# Antibody Fv substitutions against the BRCT domain of zebrafish chromodomain-helicase-DNA-binding protein 1-like

Target: GLADFMRGVHVYFYNMAATEKKKLTRYLITYDGDEEDLMSSHVTHIVGEVESPVHKQELQDLLHQYPQALLVKKNWLESCFASQRKVSVSKYVI

Starting Fv, with heavy (HC) and light (LC) chains each numbered sequentially: VH: EVQLVESGGGLVQPGGSLRLSCAASGFTEDYYFLHWVRQAPGKGLEWVAGIKNLQGITYYADSVKGRFTISADTSKNTAYLQMNSLRAEDTAVYYCARIKEDGGLKLHYWGQGTLVTVSS VL: DIQMTQSPSSLSASVGDRVTITCRASQDIDDALAWYQQKPGKAPKLLISWANKLQSGVPSRFSGSGSGTDFTLTISSLQPEDFATYYCQQFLKLPLTFGQGTKVEIK

The two are predicted to dock like this:
């Protein structure tokens, strides 16, 4: 397609409901992004929510091991898709 | 046009302190993962420290841990490297560098560097 | 830490020559490798990311190859403006580490 504004965006979803993950993945791939099943150095964004102290600790460990990754709310993806462009991450960073 | 400009280098005695600044302009994103990389005269490149400005998460090379402090003032689009207890082996050109947004830890944007000389 | 070893430390070559620089990582870094060019008095410039992905604006005579522990930067036909020092850098994990550099001199 002509819209490729998610090119170079590699998302690892953290603690996300299967139906929401499937929906976001479909749009992500449509706009030339990638979903990553495993955490790796290729992941650019961890998309998820921090709902407990256990989640907080797990995400801190992930961000320590993979400092290149940016933890953002799913609303960042939703805003990108609604605006049909890659919007700034600034207000979505956790 | 994006630009990074370092300042604050100079001549200092061993045991002294300096604060380096890295001023950013032309970037549209408020978030950045900024790094300091140094190069001793005639030598290769050595990573020194990094900071994620919004989270305040900092990272340091073992050679500088405890002596250097990286920080960022997002409102001024400026990052800093506070260097304390300086040693002769800290003599180098200090570059600030930023990854490209959404990229890996490859350093796409570089300043021109500022020289720090630690000598009696 | 991941150690990066470049070879050779320096070389002299003529305009038009094929130049090959190698870089070895002390452990498997998959494809998380970058190549930089640095000219005297200037900051490094990113040439290649992910072992073989040429950056925008970089001439096609530059190419990269390799994965795992062994990587190569090739300049297919050396030009006068390619006189510089070249560094590899792993970006799999912190601390970021660079090879010691390869100085390419035009003779």
């Amino acid at each position: 397609g002509l819209a490729d504004f998610m090119r170079g965006v590699h998302v690892y979803f953290y603690n996300m409901a299967a139906t929401e993950k499937k929906k976001l993945t479909r749009y992500l791939i449509t706009y030339d992004g990638d979903e990553e099943d495993l955490m790796s150095s290729h992941v650019t964004h961890i998309v998820g929510e921090v709902e407990s102290p256990v989640h907080k600790q797990e995400l801190q460990d992930l961000l320590h091991q993979y400092p290149q990754a940016l933890l953002v709310k799913k609303n960042w993806l939703e805003s990108c898709f609604a605006s049909q462009r890659k919007v700034s991450v600034s207000k979505y960073v956790i | 046009e994006v630009q990074l400009v370092e300042s604050g280098g100079g001549l200092v005695q061993p045991g002294g302190s300096l604060r380096l600044s890295c001023a950013a302009s032309g970037f549209t994103e408020d978030y950045y993962f900024l790094h300091w990389v140094r190069q001793a005269p005639g030598k290769g490149l050595e990573w020194v420290a990094g900071i994620k400005n919004l989270q305040g998460i900092t990272y340091y090379a073992d050679s500088v841990k405890g002596r250097f402090t990286i920080s960022a003032d997002t409102s001024k689009n400026t990052a800093y490297l506070q260097m304390n207890s300086l040693r002769a082996e800290d003599t180098a050109v200090y570059y600030c560098a930023r990854i490209k947004e959404d990229g890996g830890l490859k350093l796409h944007y570089w300043g021109q560097g500022t020289l720090v000389t630690v000598s009696s | 830490d991941i150690q990066m070893t470049q070879s050779p430390s320096s070389l002299s070559a003529s305009v038009g020559d094929r130049v090959t620089i190698t870089c070895r990582a002390s452990q498997d870094i998959d494809d998380a490798l970058a190549w930089y060019q640095q000219k005297p008095g200037k900051a490094p410039k990113l040439l290649i990311s992910w072992a073989n992905k040429l950056q925008s604006g970089v001439p096609s005579r530059f190419s990269g190859s390799g994965s795992g522990t062994d990587f190569t930067l090739t300049i297919s036909s050396l030009q006068p403006e390619d006189f510089a020092t070249y560094y590899c850098q792993q970006f799999l994990k912190l601390p970021l580490t660079f090879g010691q550099g390869t100085k390419v001199e035009i003779k």

Every structure and binding outcome here was computed, and none comes from an experiment.

## The loops facing target P67 and Q68

The first mutant was HC G104→K, at a CDR-H3 glycine that grazed target Q68. Predicted affinity decreased sharply, and the complex could not be modelled reliably. Glycine takes little room and allows unusual backbone angles, so lysine may have crowded the interface or distorted the loop.

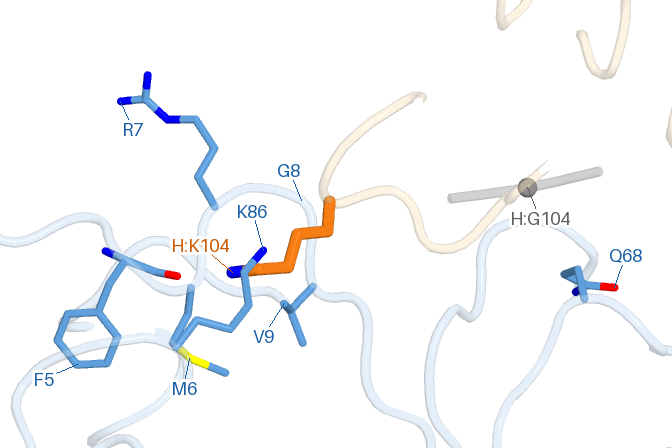
HC G104→K overlaid on the earlier pose near target Q68 and K86, with the old side chain gray, the new one orange and target residues blue. Here and below, any dashes link polar atoms that lie close in one sampled model; the text counts only contacts that most of the models share.

HC K52→M/G104→S changed the same glycine and a CDR-H2 lysine that lay against target P67 and hydrogen-bonded to the backbone of P67 and A69. The pair ranked far worse than the starting design, with no dependable pose. Methionine lacks the amino group that suits backbone carbonyls, though losing the glycine could also have been responsible.

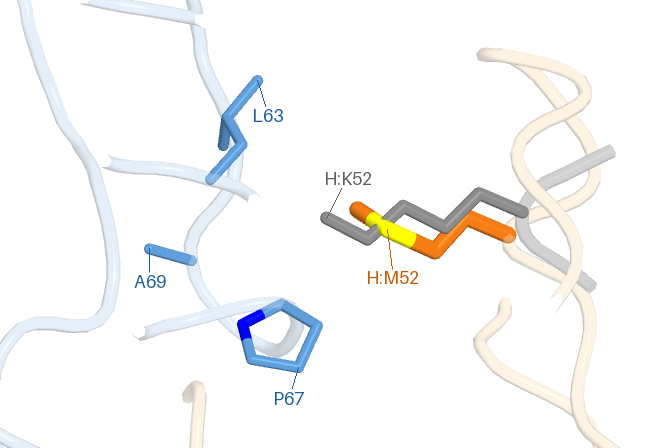
HC K52→M near target L63, P67 and A69.

## The rim around target S90 and S41

In HC D30→G/L54→E/D102→Y, the original D30 brushed target S90, L54 rested on it, and D102 lightly touched target G8 and T44. This combination was predicted to be very damaging. Its binding geometry was uncertain, so the charge at 54, bulk at 102 and flexibility at 30 all remained suspects.

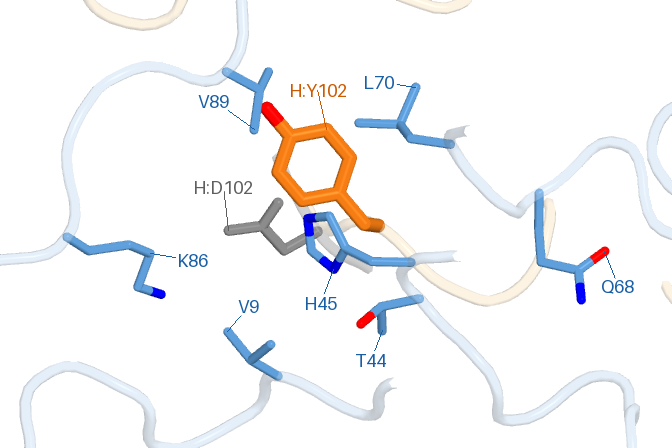
HC D102→Y near target T44, H45, Q68 and L70.

HC E29→L/LC A32→G replaced a glutamate with no stable contact and an alanine just within reach of target S41. It ranked worse and gave no trustworthy pose. The sparse original contacts did not explain the drop.

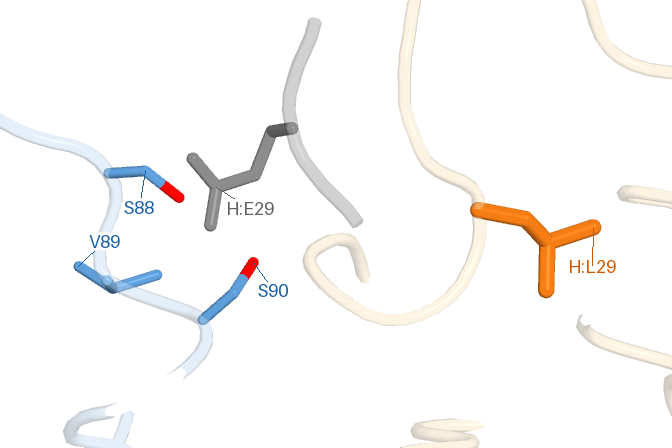
HC E29→L overlaid on the earlier pose beside target S88, V89 and S90.

Next came HC L54→F/Q55→N/LC L92→A. HC L54 and Q55 sat against target S90 and V93 respectively, while LC L92 skimmed target S41. Predicted affinity decreased, again without a reliable pose. A bulkier residue beside a shorter one may have spoiled the fit of CDR-H2, but the LC substitution could have contributed.

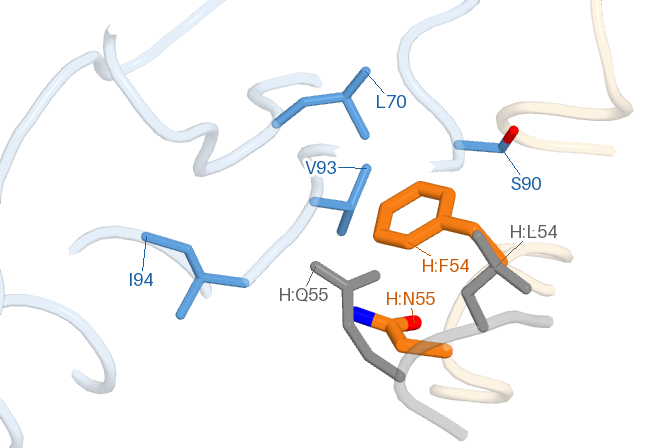
HC L54→F/Q55→N near target L70, S90, V93 and I94.

## CDR-H3 and CDR-H1

HC Y32→F/E101→I altered residues that had no consistent contact with the target. The mutant ranked better and became the current lead. F32 stayed out of contact, I101 lightly touched target T44, H45, L70 and V89, and HC L105 gained packing on target P67. Isoleucine plausibly suited this partly nonpolar patch better than a carboxylate, although neither substitution was tested alone.

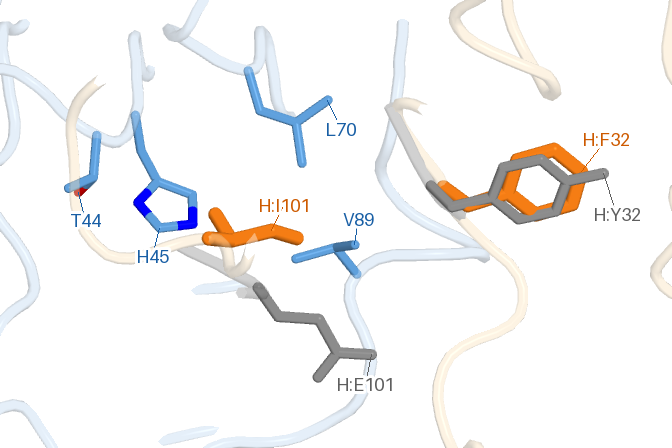
HC Y32→F/E101→I with target T44, H45, L70 and V89.

HC K106→A shortened a CDR-H3 lysine that did not steadily touch the target. Predicted affinity increased, and the substitution joined the current lead. Alanine made no contact either, but CDR-H1 changed its interactions: HC D30 gained hydrogen bonds to target S88 and S90, while HC E29 lost the contacts it had by then formed with target S88 and V89. The benefit was presumably indirect, perhaps through loop conformation.

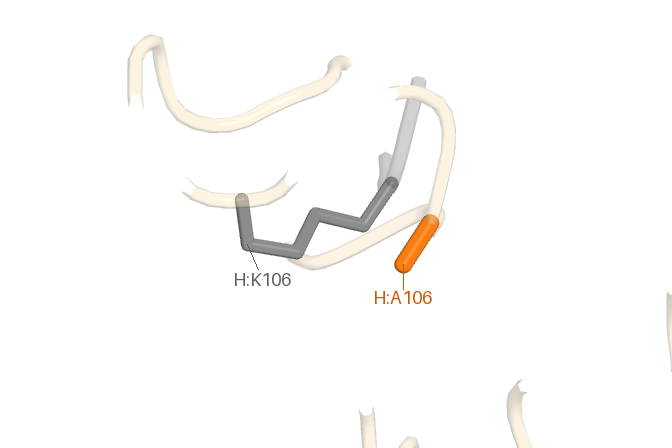
HC K106→A, with no target residue close enough to show.

## CDR-H2 and its neighbouring loops

HC D30→Y/Y31→I/K52→G replaced the aspartate bonded to target S88 and S90, the tyrosine on target L70, and the lysine engaging target P67. It ranked worse than the current lead. None of the replacements held a contact. CDR-H2 appeared to shift, with HC L54 moving from target S90 to V93, HC Q55 leaving V93, and HC I57 and Y59 reaching target L63. These new contacts apparently could not make up for the lost ones.

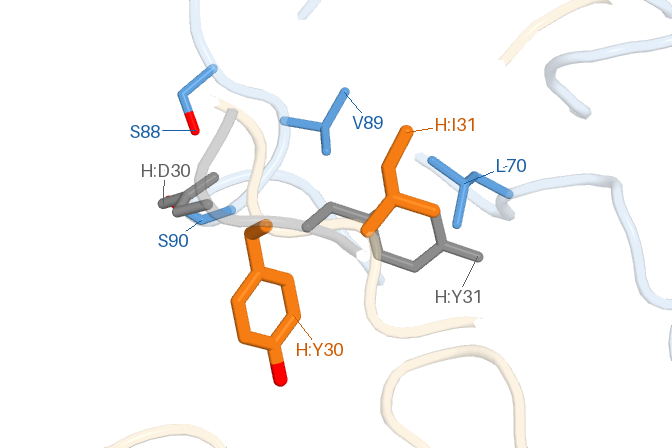
HC D30→Y/Y31→I near target L70, S88, V89 and S90.

HC L54→Y/Q55→V/L105→F changed side chains that rested on target S90, V93 and Q68, respectively. A large decrease in predicted affinity followed, and no convincing pose emerged. The aromatic rings may have been too bulky for sites that held leucine. Every replacement of HC L54 came with other substitutions, so its own role stayed unresolved.

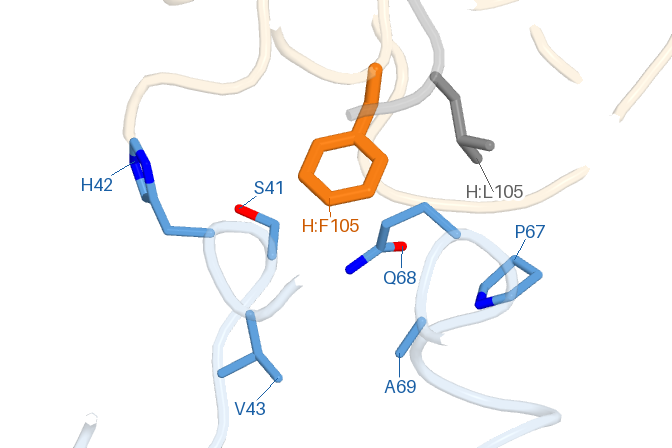
HC L105→F overlaid on the earlier pose near target H42, P67 and Q68.

In HC I57→T/D102→G/LC K93→S, only HC D102 had been in steady contact, against target G8. The set was predicted to be advantageous, and all three substitutions entered the current lead. HC T57 and LC S93 remained out of contact, while HC G102 grazed target T44 and HC I101 now packed against it. HC E29 regained its hydrogen bond and packing with target S88 as HC D30 lost its bond there. Glycine may have let CDR-H3 settle closer, but its effect was not isolated.

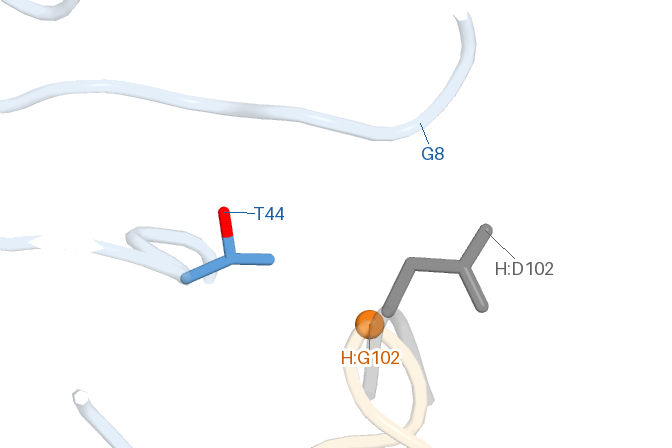
HC D102→G beside target G8 and T44.

## The surface spanning target P67, L70 and T44

HC F33→A removed a CDR-H1 ring that lay against target P67 and Q68. This mutant ranked far worse. Alanine reached neither residue, and a regained hydrogen bond from HC K52 to the target A69 backbone did not compensate. Aromatic faces pack well on proline, so the ring probably supplied an important contact.

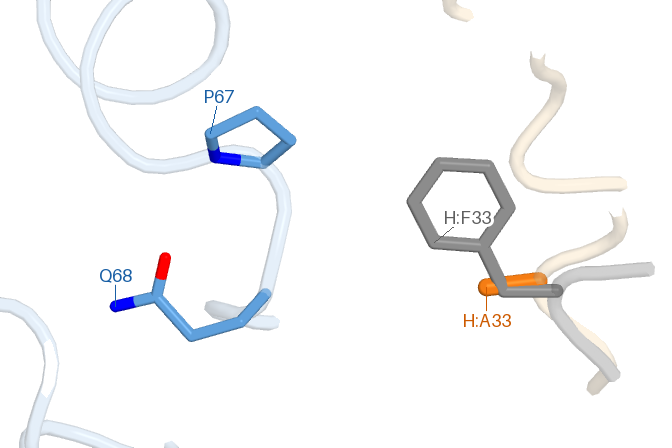
HC F33→A facing target P67 and Q68.

HC Y31→F/G102→P/LC L94→I involved residues that lay on target L70, near T44 and on P67, respectively. Predicted affinity fell steeply. HC F31 and LC I94 kept their partners, and HC P102 packed on target T44, but HC I101 lost T44 and HC F33 lost target Q68. A rigid proline may have reshaped CDR-H3, though the missing hydroxyl or altered branching could also have mattered.

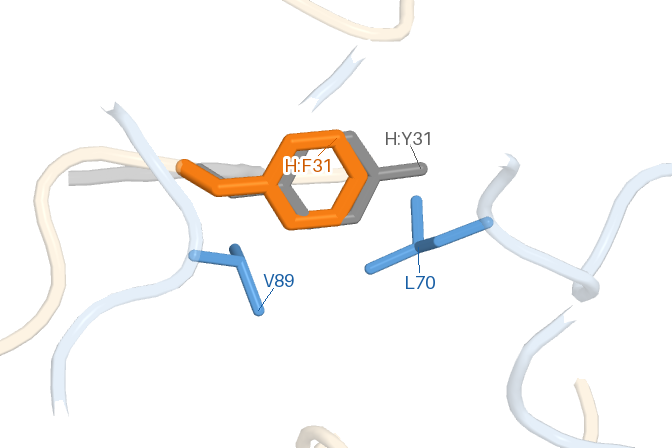
HC Y31→F beside target L70 and V89.

HC I101→R put a long, charged side chain where isoleucine met target T44. It was predicted to be strongly damaging. Arginine packed on target T44 and H45 and hydrogen-bonded to the Q68 backbone, while HC E29 lost its hold on target S88. Burying a charge may have cost more than those contacts returned, which would also fit the earlier gain when glutamate was replaced here.

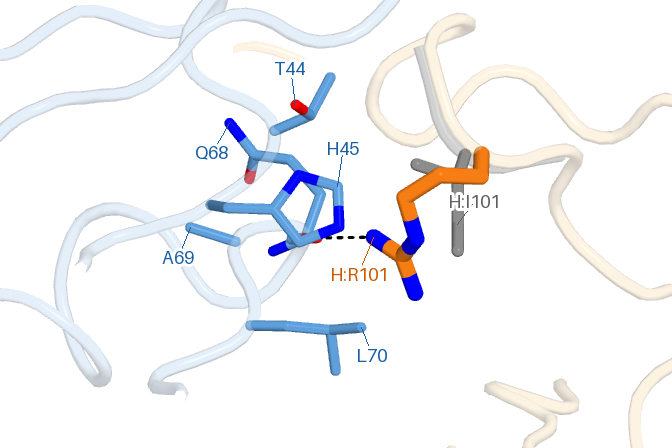
HC I101→R among target T44, H45, Q68, A69 and L70.

HC K100→E reversed the charge of a neighbouring residue with no lasting target contact. The substitution was predicted to be tolerated, with about the same rank, and was not kept. Glutamate also stayed out of contact, which likely explained why the charge mattered little.

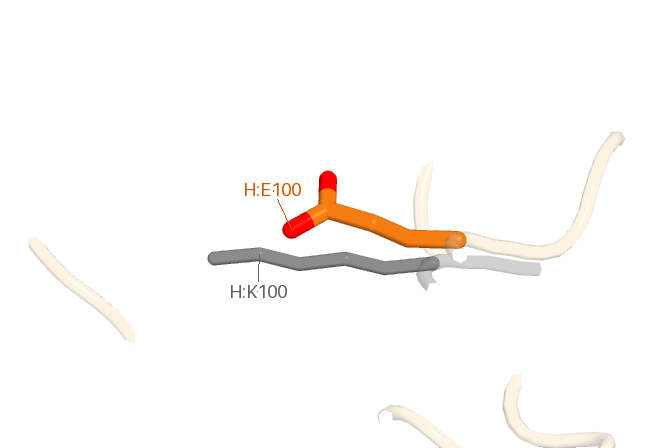
HC K100→E, with no target residue near enough to appear.

## The LC edge and CDR-H1

LC L92→K changed a CDR-L3 leucine that only brushed target S41 and Q65. Predicted affinity was essentially unchanged, so the current lead stood. Lysine made the same faint contacts, suggesting a peripheral site where its charge could stay in water.

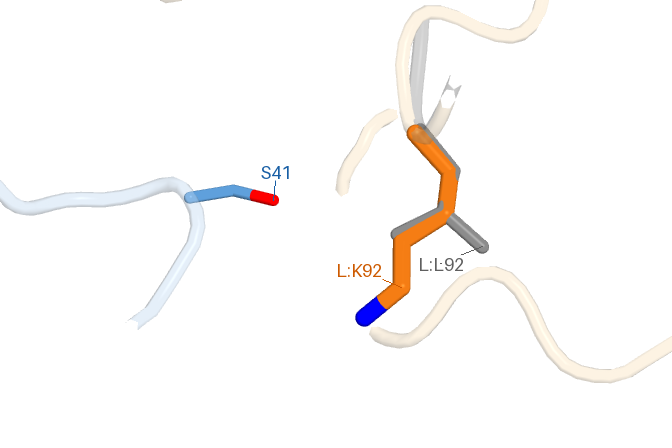
LC L92→K near target S41.

LC D31→Y replaced a CDR-L1 aspartate that hydrogen-bonded to target H42. The mutant ranked worse. Tyrosine formed no steady contact, so the likely cost was the loss of a short carboxylate well placed to pair with histidine.

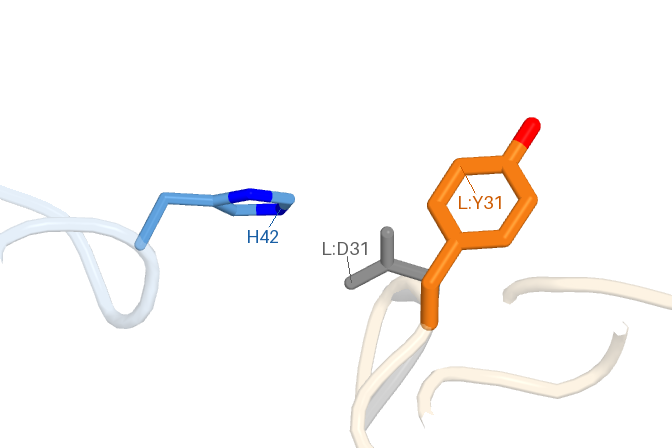
LC D31→Y beside target H42.

HC F33→L put an aliphatic side chain in place of the ring on target P67 and Q68. Predicted affinity decreased greatly. Leucine kept P67 but lost Q68. HC D30 took over the bond to target S88 from HC E29, and HC K52 again bonded to the target A69 backbone. Together with the alanine result, this suggested that the site needed the ring's broad, flat surface as well as its hydrophobicity.

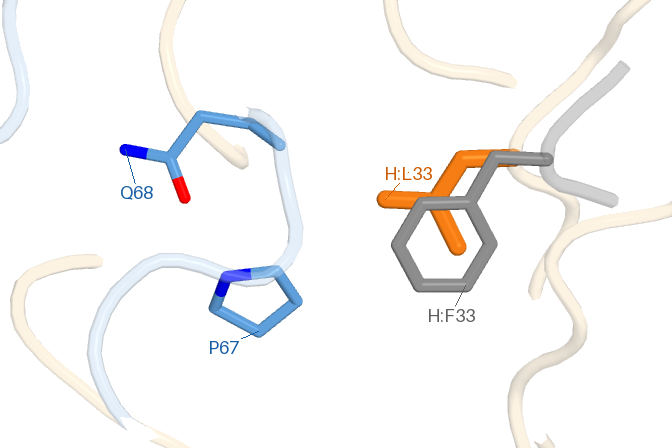
HC F33→L against target P67 and Q68.

## What this target wants from a binder

The best design carried HC Y32→F/I57→T/E101→I/D102→G/K106→A/LC K93→S. It ranked far better than the start and had a confidently predicted interface.

Final sequence: VH: EVQLVESGGGLVQPGGSLRLSCAASGFTEDYFFLHWVRQAPGKGLEWVAGIKNLQGTTYYADSVKGRFTISADTSKNTAYLQMNSLRAEDTAVYYCARIKIGGGLALHYWGQGTLVTVSS VL: DIQMTQSPSSLSASVGDRVTITCRASQDIDDALAWYQQKPGKAPKLLISWANKLQSGVPSRFSGSGSGTDFTLTISSLQPEDFATYYCQQFLSLPLTFGQGTKVEIK

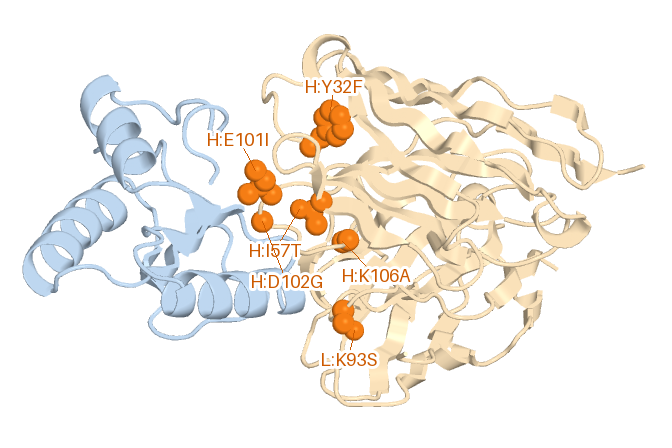
The final complex, with the target pale blue, the binder pale orange and side chains that differ from the start as orange spheres.

The predictions favor a largely nonpolar cradle around target P67 and Q68, formed by HC F33, I99 and L105 and LC L94, with HC K52 bonding to the P67 backbone. The clearest preferences, from single substitutions, were phenylalanine at HC 33, isoleucine over arginine at HC 101 beside target T44, aspartate at LC 31 for target H42, and alanine over lysine at HC 106, away from the target.

The rest of the modelled interface used HC Y31 on target L70, HC L54 and Q55 along target S90 and V93, HC E29 bonding to target S88 and V89, and LC W50 on target S41 and H42. These were never changed singly, so their individual value is less certain.

The predictions argue against shrinking HC F33, putting charge at HC 101, or replacing HC G104 with lysine. More tentatively, they favor glycine at HC 102 and disfavor aromatic rings at HC 54 and 105. HC 100 and LC 92 accepted changes in charge with little predicted effect.